Mutating an antibody Fv against a DUF4177 domain-containing protein

The target is a DUF4177 domain-containing protein from Eubacteriales, possibly a single domain of it: MTYKTIVIDQVKKAKKLAMEIENKANEMAKSDWELVTFSTVASGKAVLVFRTQNDAAAEPEKEETPATKENDGTEK

The starting design pairs a heavy chain (HC) with a light chain (LC): VH: QVQLQESGPGLVKPSETLSLTCAVSGYSVSGRYAWGWIRQPPGKGLEWIGSIFHRGRTYYNPSLKSRVTISVDTSKNQFSLKLSSVTAADTAVYYCAGESFGISSFDNWGQGTLVTVSS VL: QSVLTQPPSVSAAPGQKVTISCSGSSSNIGSSLVSWYQQLPGTAPKLLIYDNNQRPSGIPDRFSGSKSGTSATLGITGLQTGDEADYYCGTRDSRGGWVFGGGTKLEIK

Here is the predicted structure of the unmutated complex.
């Protein structure tokens, strides 16, 4: 498992922050990064924690045909 | 600071394979969110060719997919493009570019290299 | 023909404001985050805006972005002659690939 963090900055309204978290999480899901958790910190900032599987063998593959299914949360 | 530099032949004959390499300096090629190739025919707009993600998954422009291969060489800290069966329509400036984690948009670009397809 | 539709050109005087539109669909702009790129004459594209409205370090706040539904807008205020360039919108589609607009040439008159 590999973890990385993203900071969302300068968002003052809770509704706007919630929307930005959702949008970023759905975007990252397209590349197999799963939102694990987030926490708000002072003045409208949030720290988002993402994880992904460790790298598999680096073999590019032909699995694009069903790609829309394995990126759950990207189907909209 | 990440720097990208394209290299390869500037002239390719029709029906042959266009082959380009992007040298990455200042960062490990295996640690980036994604790497991509974008081309621009002279006087025209940007066209995404394909991308390779940190886990090796590739996505290609559907209009080019049958002719495109993108790969990474971690030992040389490079990634590459092969475009087979080229025609004059493939004449363009070819850019390599990278997406950093968190930004997940093309925030680093090479200078571009013109590839002309002509006999 | 580009997947995302932009006006071919816009023009404005120095000091004024301009907006550049980018129209797409539910499979791209509607389901993803939009970025904008500036291409000065003879140079590689440069990221101006990511995640619909975020500026990378070094981009002044007179550049702004927004998204509504399946459309996005780049705003540029306080126009300077150095802003004369081509501007492209870009976004991932629902499969994880990229699509770009056809580009908008900004002329400063």
């Amino acid at each position: 498992m590999t973890y990385k963090t993203i900071v969302i900055d300068q968002v003052k309204k809770a509704k706007k922050l919630a929307m930005e978290i959702e949008n970023k999480a759905n975007e990252m899901a397209k590349s197999d990064w799963e939102l694990v958790t987030f926490s708000t910190v002072a003045s409208g900032k949030a720290v988002l924690v993402f994880r992904t599987q460790n790298d598999a063998a680096a073999e590019p593959e032909k699995e694009e045909t069903p790609a829309t299914k394995e990126n759950d949360g990207t189907e909209k | 600071q990440v720097q990208l530099q394209e290299s390869g032949p500037g002239l390719v004959k029709p029906s042959e394979t266009l082959s380009l390499t992007c040298a990455v300096s200042g960062y490990s090629v295996s640690g980036r969110y994604a790497w991509g190739w974008i081309r621009q025919p002279p006087g025209k707009g940007l066209e995404w060719i394909g991308s390779i993600f940190h886990r090796g998954r590739t996505y290609y422009n559907p209009s080019l997919k049958s002719r495109v291969t993108i790969s990474v060489d971690t030992s040389k800290n490079q990634f590459s493009l092969k475009l087979s069966s080229v025609t004059a329509a493939d004449t363009a400036v070819y850019y390599c570019a990278g997406e950093s984690f968190g930004i997940s948009s093309f925030d680093n670009w090479g200078q571009g290299t013109l590839v002309t397809v002509s006999s | 023909q580009s997947v995302l539709t932009q006006p071919p050109s816009v023009s404005a005087a120095p000091g004024q404001k301009v907006t550049i539109s980018c129209s797409g669909s539910s499979s791209n702009i509607g389901s993803s985050l939009v970025s904008w790129y500036q291409q000065l004459p003879g140079t590689a594209p440069k990221l101006l805006i990511y995640d619909n409205n975020q500026r990378p370090s070094g981009i002044p706040d007179r550049f702004s972005g927004s998204k509504s539904g399946t459309s996005a807008t780049l705003g540029i205020t306080g126009l300077q002659t150095g802003d004369e360039a081509d501007y492209y919108c870009g976004t991932r589609d629902s499969r994880g690939g990229w699509v770009f607009g056809g580009g908008t040439k900004l002329e400063i008159k």

Numbering is sequential along each chain. Antibody residues carry HC or LC, and unlabelled residues are the target's. Every structure here is computed, and each effect reflects a prediction model's score for the interface rather than a measurement.

At the start, HC Phe101 in CDR-H3 lies against Lys4, Ile6, Met28, Trp33 and Phe50, while HC Tyr33 and HC His54 also meet Trp33. HC Arg55 and HC Arg57 form salt bridges with Asp32. The LC follows a target helix, pairing LC Asp51 with Lys24 and LC Arg92 with Glu27. Each round mutates the incumbent, the best design so far.

Round 1, HC F101W/LC S32W, scores far below the starting design. Beforehand, HC Phe101 covers a largely hydrophobic patch and LC Ser32, in CDR-L1, hydrogen-bonds to Glu27 and Lys30. The variant cannot be placed reliably. Either indole may be too bulky, but the pair does not reveal which.

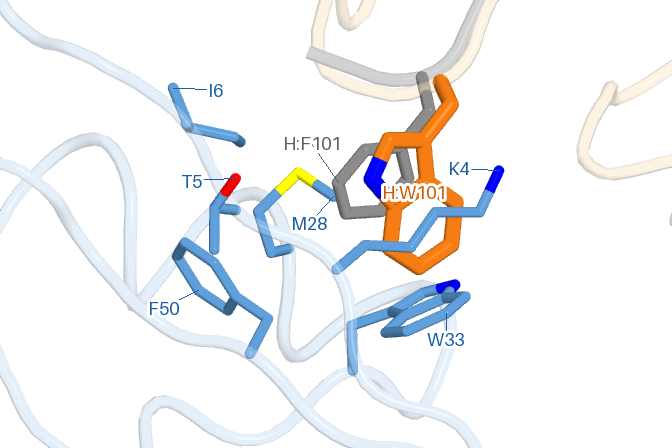
HC F101W overlaid on the earlier pose near Lys4, Ile6, Met28, Trp33 and Phe50, with the old side chain gray, the new one orange and target residues blue. These views use one predicted model apiece and draw its polar contacts as dashes; the description keeps to bonds found in a majority of the models.

In round 2, HC S30K/G102L is far inferior by the score. HC Ser30 in CDR-H1 has no lasting contact, whereas HC Gly102 in CDR-H3 bonds through its backbone to Lys24. Leucine could strain or crowd that loop, though no dependable binding mode emerges to show it.

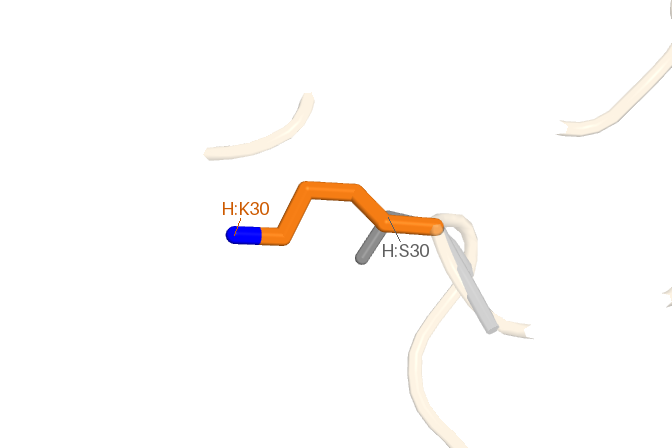
HC S30K overlaid on the earlier pose, with no target residue close enough to draw.

Round 3 tries HC S30T/Y60W, and the score is essentially unchanged. HC position 30 stays uninvolved, while HC Trp60 in CDR-H2 reaches Lys62, which the tyrosine did not. As the Fv resettles, HC Arg32 meets Lys4 and HC Tyr33 leaves Met28 and Ser31. Gains and losses may cancel, and the incumbent stays.

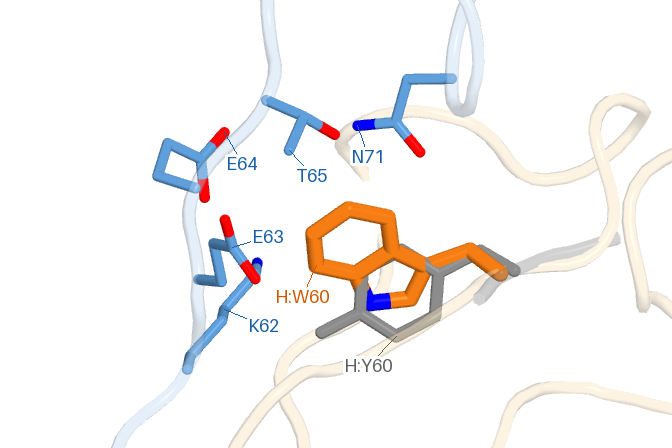
HC Y60W near Lys62, Glu63 and Glu64, with the old binder overlaid on the new pose.

HC Y33T/LC R92Y, in round 4, is predicted to bind more weakly. HC Thr33 in CDR-H1 keeps none of the tyrosine's contacts with Met28, Ser31 and Trp33. LC Tyr92 in CDR-L3 only grazes Lys30, replacing a salt bridge to Glu27, and LC Ser32 also loses its bond to Glu27. Leaving that carboxylate with fewer partners is a plausible cost, although both mutations remove contacts.

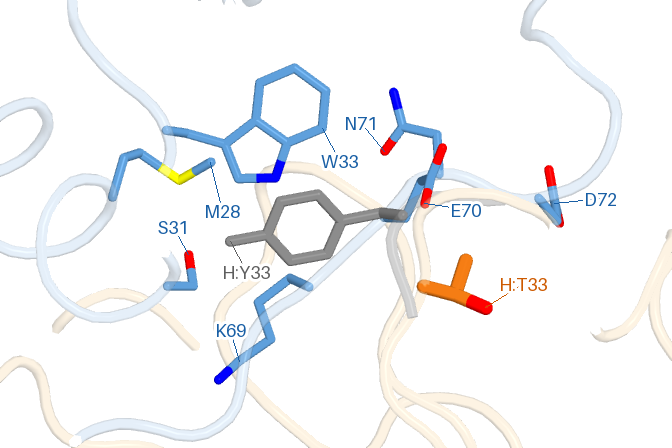
HC Y33T with Met28, Ser31 and Trp33 among the target residues drawn.

Round 5 makes HC G31S alone and scores level with the incumbent. This CDR-H1 position goes from brushing Lys4 to bonding with it through the backbone, while LC Leu33 loses a backbone bond to Glu27. The apparent even trade is not kept.

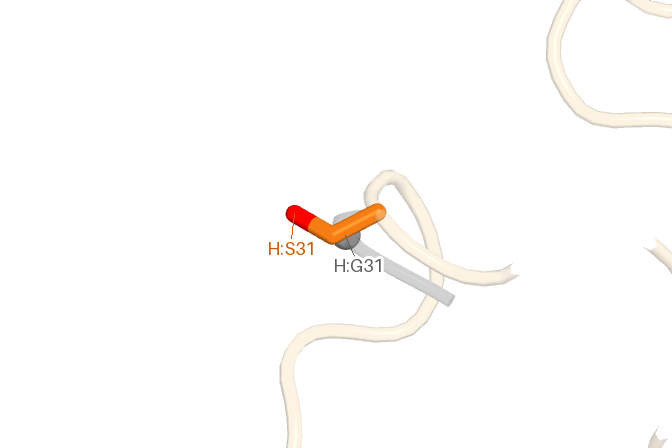
HC G31S, with no target residue within drawing range.

With HC F53M/LC S32Q, round 6 falls far below the incumbent. The mutations replace a CDR-H2 ring resting on Ser31 and the short hydroxyl serving Glu27 and Lys30. Glutamine can hydrogen-bond too, but may be too long here. The variant's placement is too uncertain to assign blame.

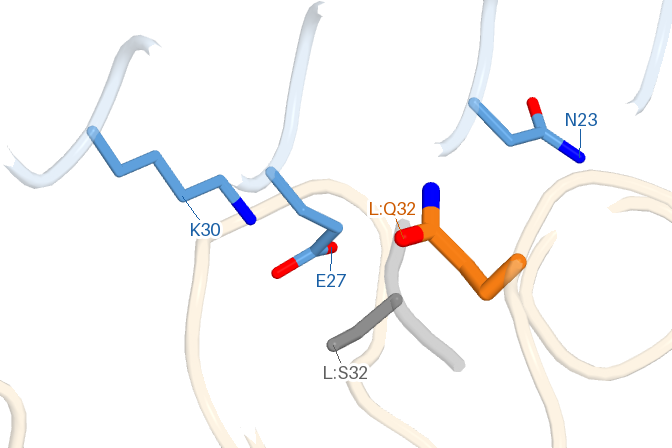
LC S32Q beside Asn23, Glu27 and Lys30.

Round 7, HC G31L, makes no appreciable difference to the score. Like glycine, leucine only skims Lys4, so it seems to find little surface to bury. HC Arg55 exchanges its Asp32 salt bridge for contact with Asn54, and the incumbent stands.

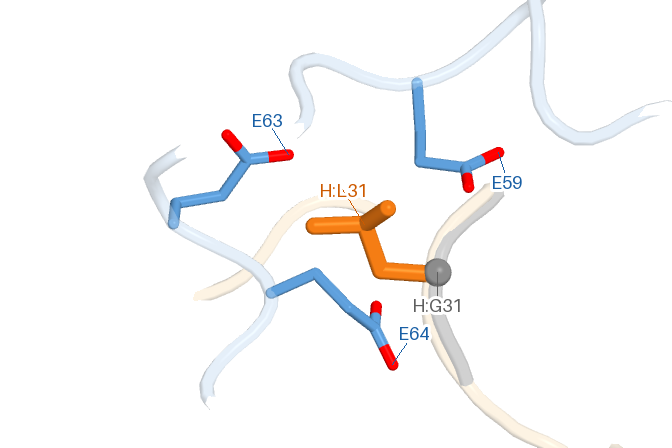
HC G31L with Glu59, Glu63 and Glu64, the old binder overlaid on the new pose.

In round 8, HC F101V is inferior by the score. Valine retains Lys4 and Trp33 but no longer reaches Ile6, Met28 or Phe50. The Fv moves, bringing HC Arg32 onto Trp33 and drawing HC Tyr33 off Met28 and Ser31. The patch appears to need more hydrophobic surface than valine offers.

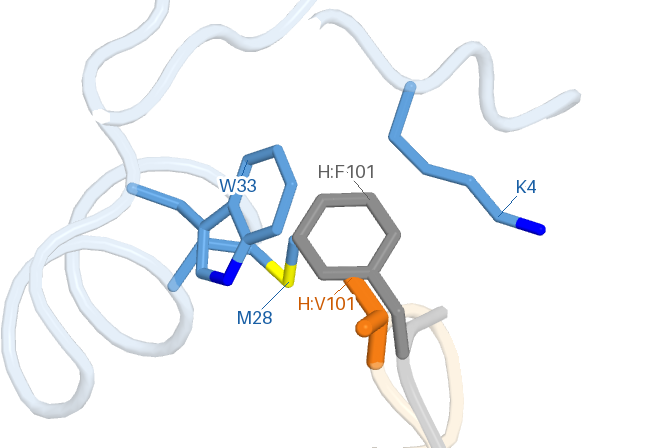
HC F101V near Lys4, Met28 and Trp33, with the old binder overlaid on the new pose.

Round 9 brings HC R57N/T58M and roughly ties the incumbent, which stays. In CDR-H2, HC Asn57 hardly reaches Asp32, and HC Met58 trades a faint contact with Glu64 for packing against Lys62. Both salt bridges to Asp32 disappear, suggesting that they add little or that the new packing compensates.

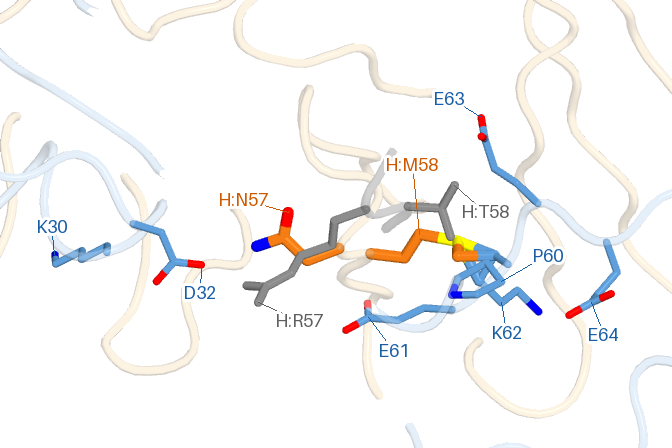
HC R57N/T58M near Lys30, Asp32, Lys62 and Glu64.

HC G31S/Y33I, in round 10, scores above the incumbent and replaces it. HC Ser31 only brushes Lys4, HC Ile33 holds none of the tyrosine's contacts steadily, and HC Arg55 loses its Asp32 salt bridge as the Fv repositions. These contacts do not explain the gain. HC G31S was neutral alone, which points to the isoleucine or to the combination.

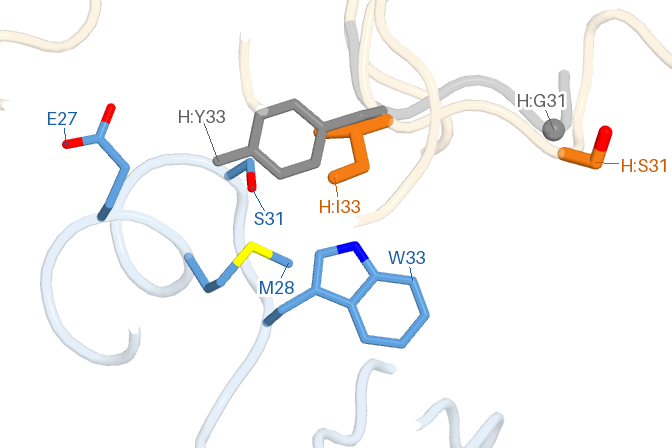
HC G31S/Y33I with Glu27, Met28, Ser31 and Trp33.

Round 11, HC T58I/G102F, is predicted to bind more weakly than this new incumbent. HC Ile58 lacks the hydroxyl with which threonine now bonds to Asn71. HC Phe102 keeps the backbone bond to Lys24 and adds packing against Ile6, and HC His54 gains a bond to Trp33. The added contacts evidently do not secure a better fit.

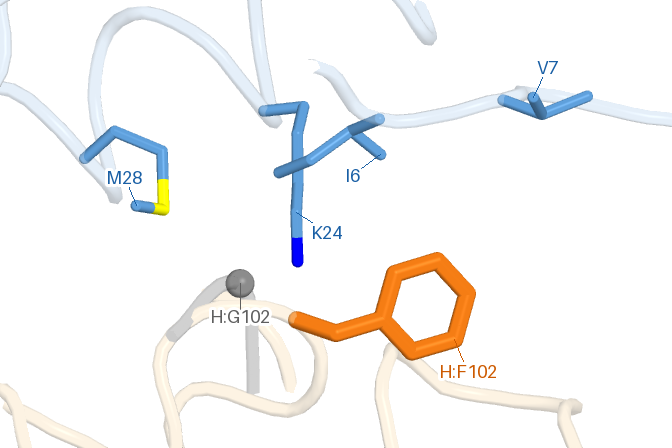
HC G102F beside Ile6, Val7, Lys24 and Met28.

For round 12, HC F53Y/T58I leaves the score about where it was and is not adopted. HC Tyr53 rests on Ser31 as phenylalanine did, and HC His54 gains a bond to the Ser31 backbone. The Asn71 bond is again lost, this time without a net cost, which casts suspicion on HC G102F in the previous round.

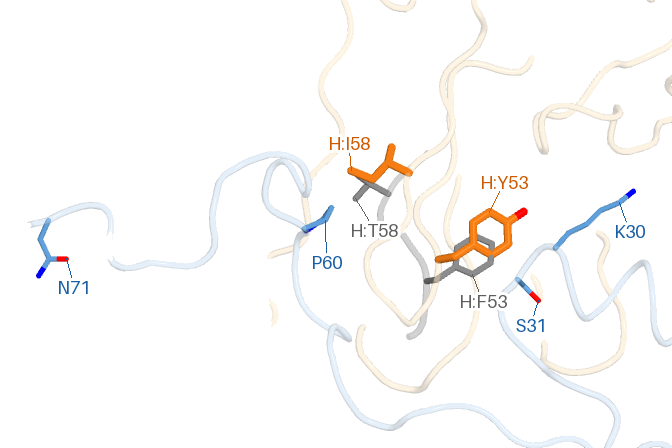
HC F53Y/T58I near Lys30, Ser31, Pro60 and Asn71.

Round 13 introduces LC Q54K, which is predicted to bind more tightly and becomes the incumbent. The CDR-L2 glutamine had no persistent partner, whereas lysine forms a salt bridge with Glu20 on the target helix. LC Leu33 also picks up contact with Lys24. This mutation stands alone, and pairing a long cationic side chain with the carboxylate is the likely benefit.

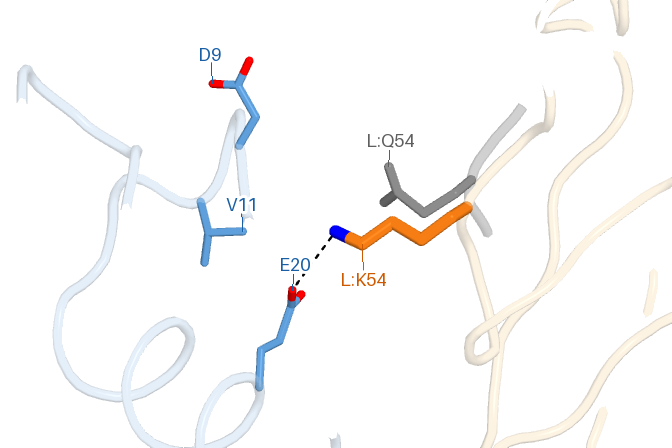
LC Q54K beside Asp9, Val11 and Glu20.

In round 14, HC R32F/I103P is superior by the score and is carried forward. HC Phe32 in CDR-H1 gives up the arginine's contacts with Thr2 and Trp33, and HC Pro103 in CDR-H3 only grazes Lys24, as isoleucine did. In the adjusted pose, HC Ser104 bonds to Lys24 and LC Lys54 to the backbone of Asp9 and Gln10, while CDR-H2 loses bonds to Thr52 and Gln53. Proline may stiffen the loop usefully, but neither mutation is tested alone.

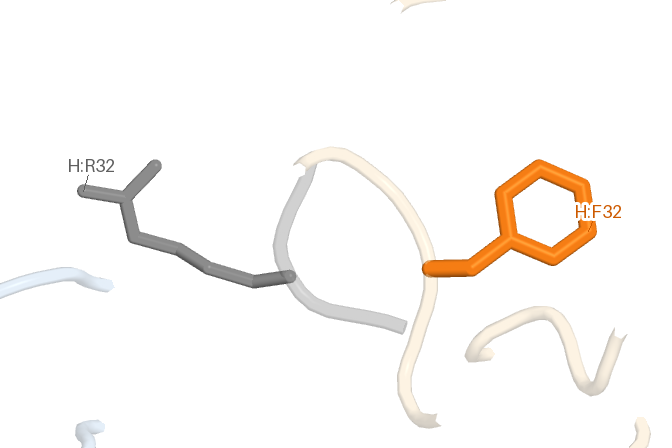
HC R32F with the old binder overlaid on the new pose and no target residue near enough to draw.

Round 15, HC Y59N/LC K54Q, scores far below the incumbent. HC Asn59 in CDR-H2 sheds only marginal contacts with Glu61 and Gly73. LC Gln54 loses the Glu20 salt bridge and the bonds to Asp9 and Gln10, and neighboring LC Arg55 also releases Gln10. Losing the lysine is the likelier cause, in keeping with round 13.

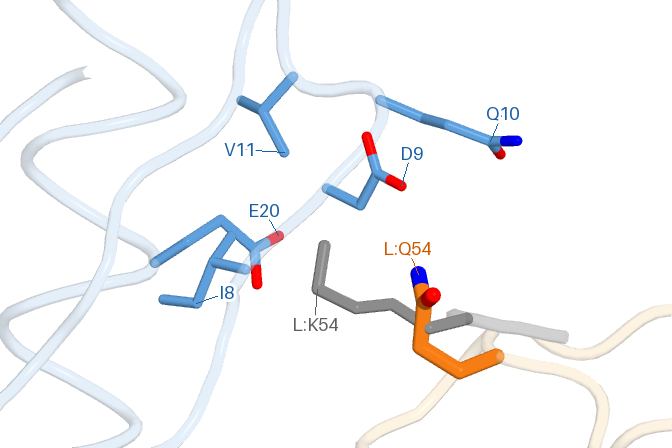
LC K54Q near Asp9, Gln10 and Glu20.

HC S100G/LC K54Q, in round 16, is predicted to bind much more weakly. LC Gln54 touches Ile8 and bonds to the Asp9 backbone but cannot replace the salt bridge. In CDR-H3, where HC Ser100 had no regular contact, glycine forms a backbone bond to Lys4. HC Ile33 moves onto Lys4 and Trp33, while HC Phe101 leaves Lys4, Ile6 and Met28. Either loss could matter.

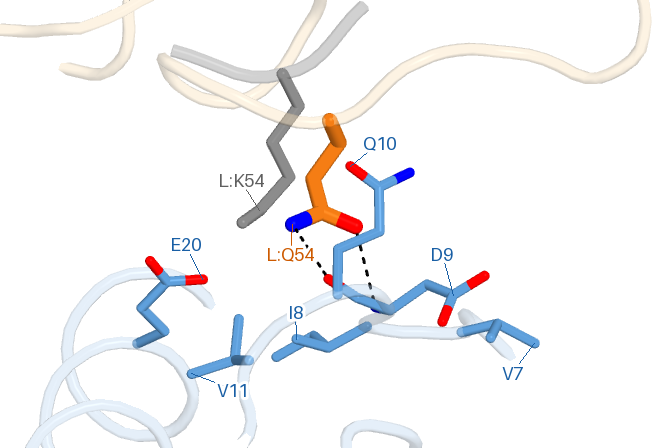
LC K54Q with Ile8, Asp9, Gln10 and Glu20.

Round 17 tests HC S100T by itself, and it is far inferior by the score. Threonine, like glycine, gains a backbone bond to Lys4, and HC Phe101 again comes away from Lys4, Ile6 and Met28. New contacts from HC Ser31, HC Ile33 and HC Pro103 do not make up for it. Since a smaller and a branched residue accompany the same rearrangement, serine probably supports the loop shape that presents the ring.

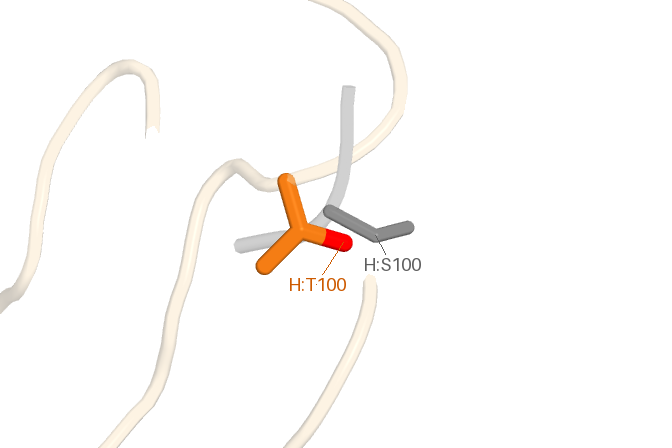
HC S100T, with no target residue close enough to show.

In round 18, LC S32A/R95K scores well below the incumbent, a large drop. Without the hydroxyl, LC Ala32 cannot hydrogen-bond to Glu27 and Lys30 as serine did. LC Lys95 in CDR-L3 keeps the charge but not the arginine's packing against Glu70 and Asn71, and HC Phe101 slips off Ile6. The two mutations' shares cannot be separated.

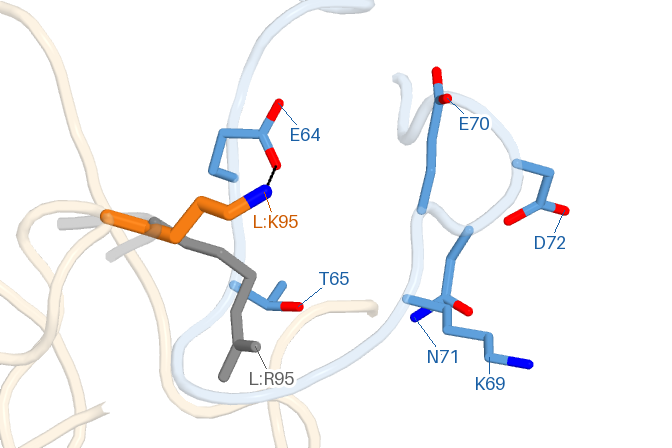
LC R95K near Lys69, Glu70, Asn71 and Asp72.

The best design is the round 14 incumbent, carrying HC G31S/R32F/Y33I/I103P and LC Q54K: VH: QVQLQESGPGLVKPSETLSLTCAVSGYSVSSFIAWGWIRQPPGKGLEWIGSIFHRGRTYYNPSLKSRVTISVDTSKNQFSLKLSSVTAADTAVYYCAGESFGPSSFDNWGQGTLVTVSS VL: QSVLTQPPSVSAAPGQKVTISCSGSSSNIGSSLVSWYQQLPGTAPKLLIYDNNKRPSGIPDRFSGSKSGTSATLGITGLQTGDEADYYCGTRDSRGGWVFGGGTKLEIK

It scores far above the start, and its modelled interface is confident, with HC Ile33 now resting against Met28.

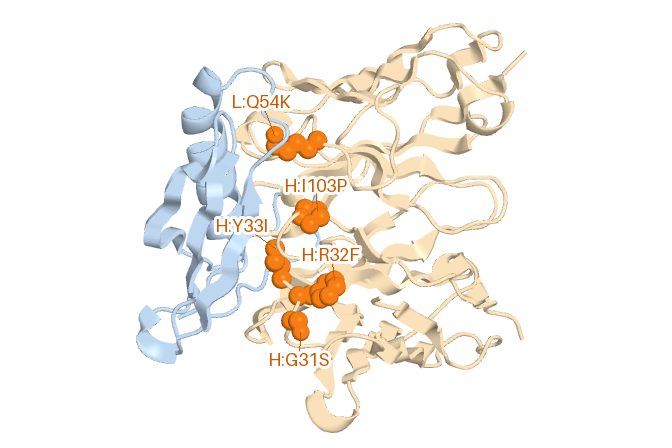
The whole final complex, with the target pale blue, the binder pale orange and side chains that differ from the start as orange spheres.

For this target, the predictions favor phenylalanine at HC 101 over the Lys4, Ile6, Met28 and Trp33 patch, flanked by HC Ser100 and HC Gly102. Along the helix they favor complementary charges: LC Lys54 for Glu20 and the nearby loop backbone, LC Asp51 (never varied) for Lys24, and LC Arg92 for Glu27. A small hydroxyl at LC 32 appears to suit Glu27 and Lys30, although its replacements all came with a second mutation. HC Ser31 with HC Ile33, and HC Phe32 with HC Pro103, are favored as pairs, while much of CDR-H2 tolerates change without gain. The predictions argue against shrinking HC Phe101, altering HC Ser100 or removing the charge of LC Lys54, and more tentatively against bulk at HC 102 or LC 32. New contacts are a poor trade when they draw HC Phe101 off its patch.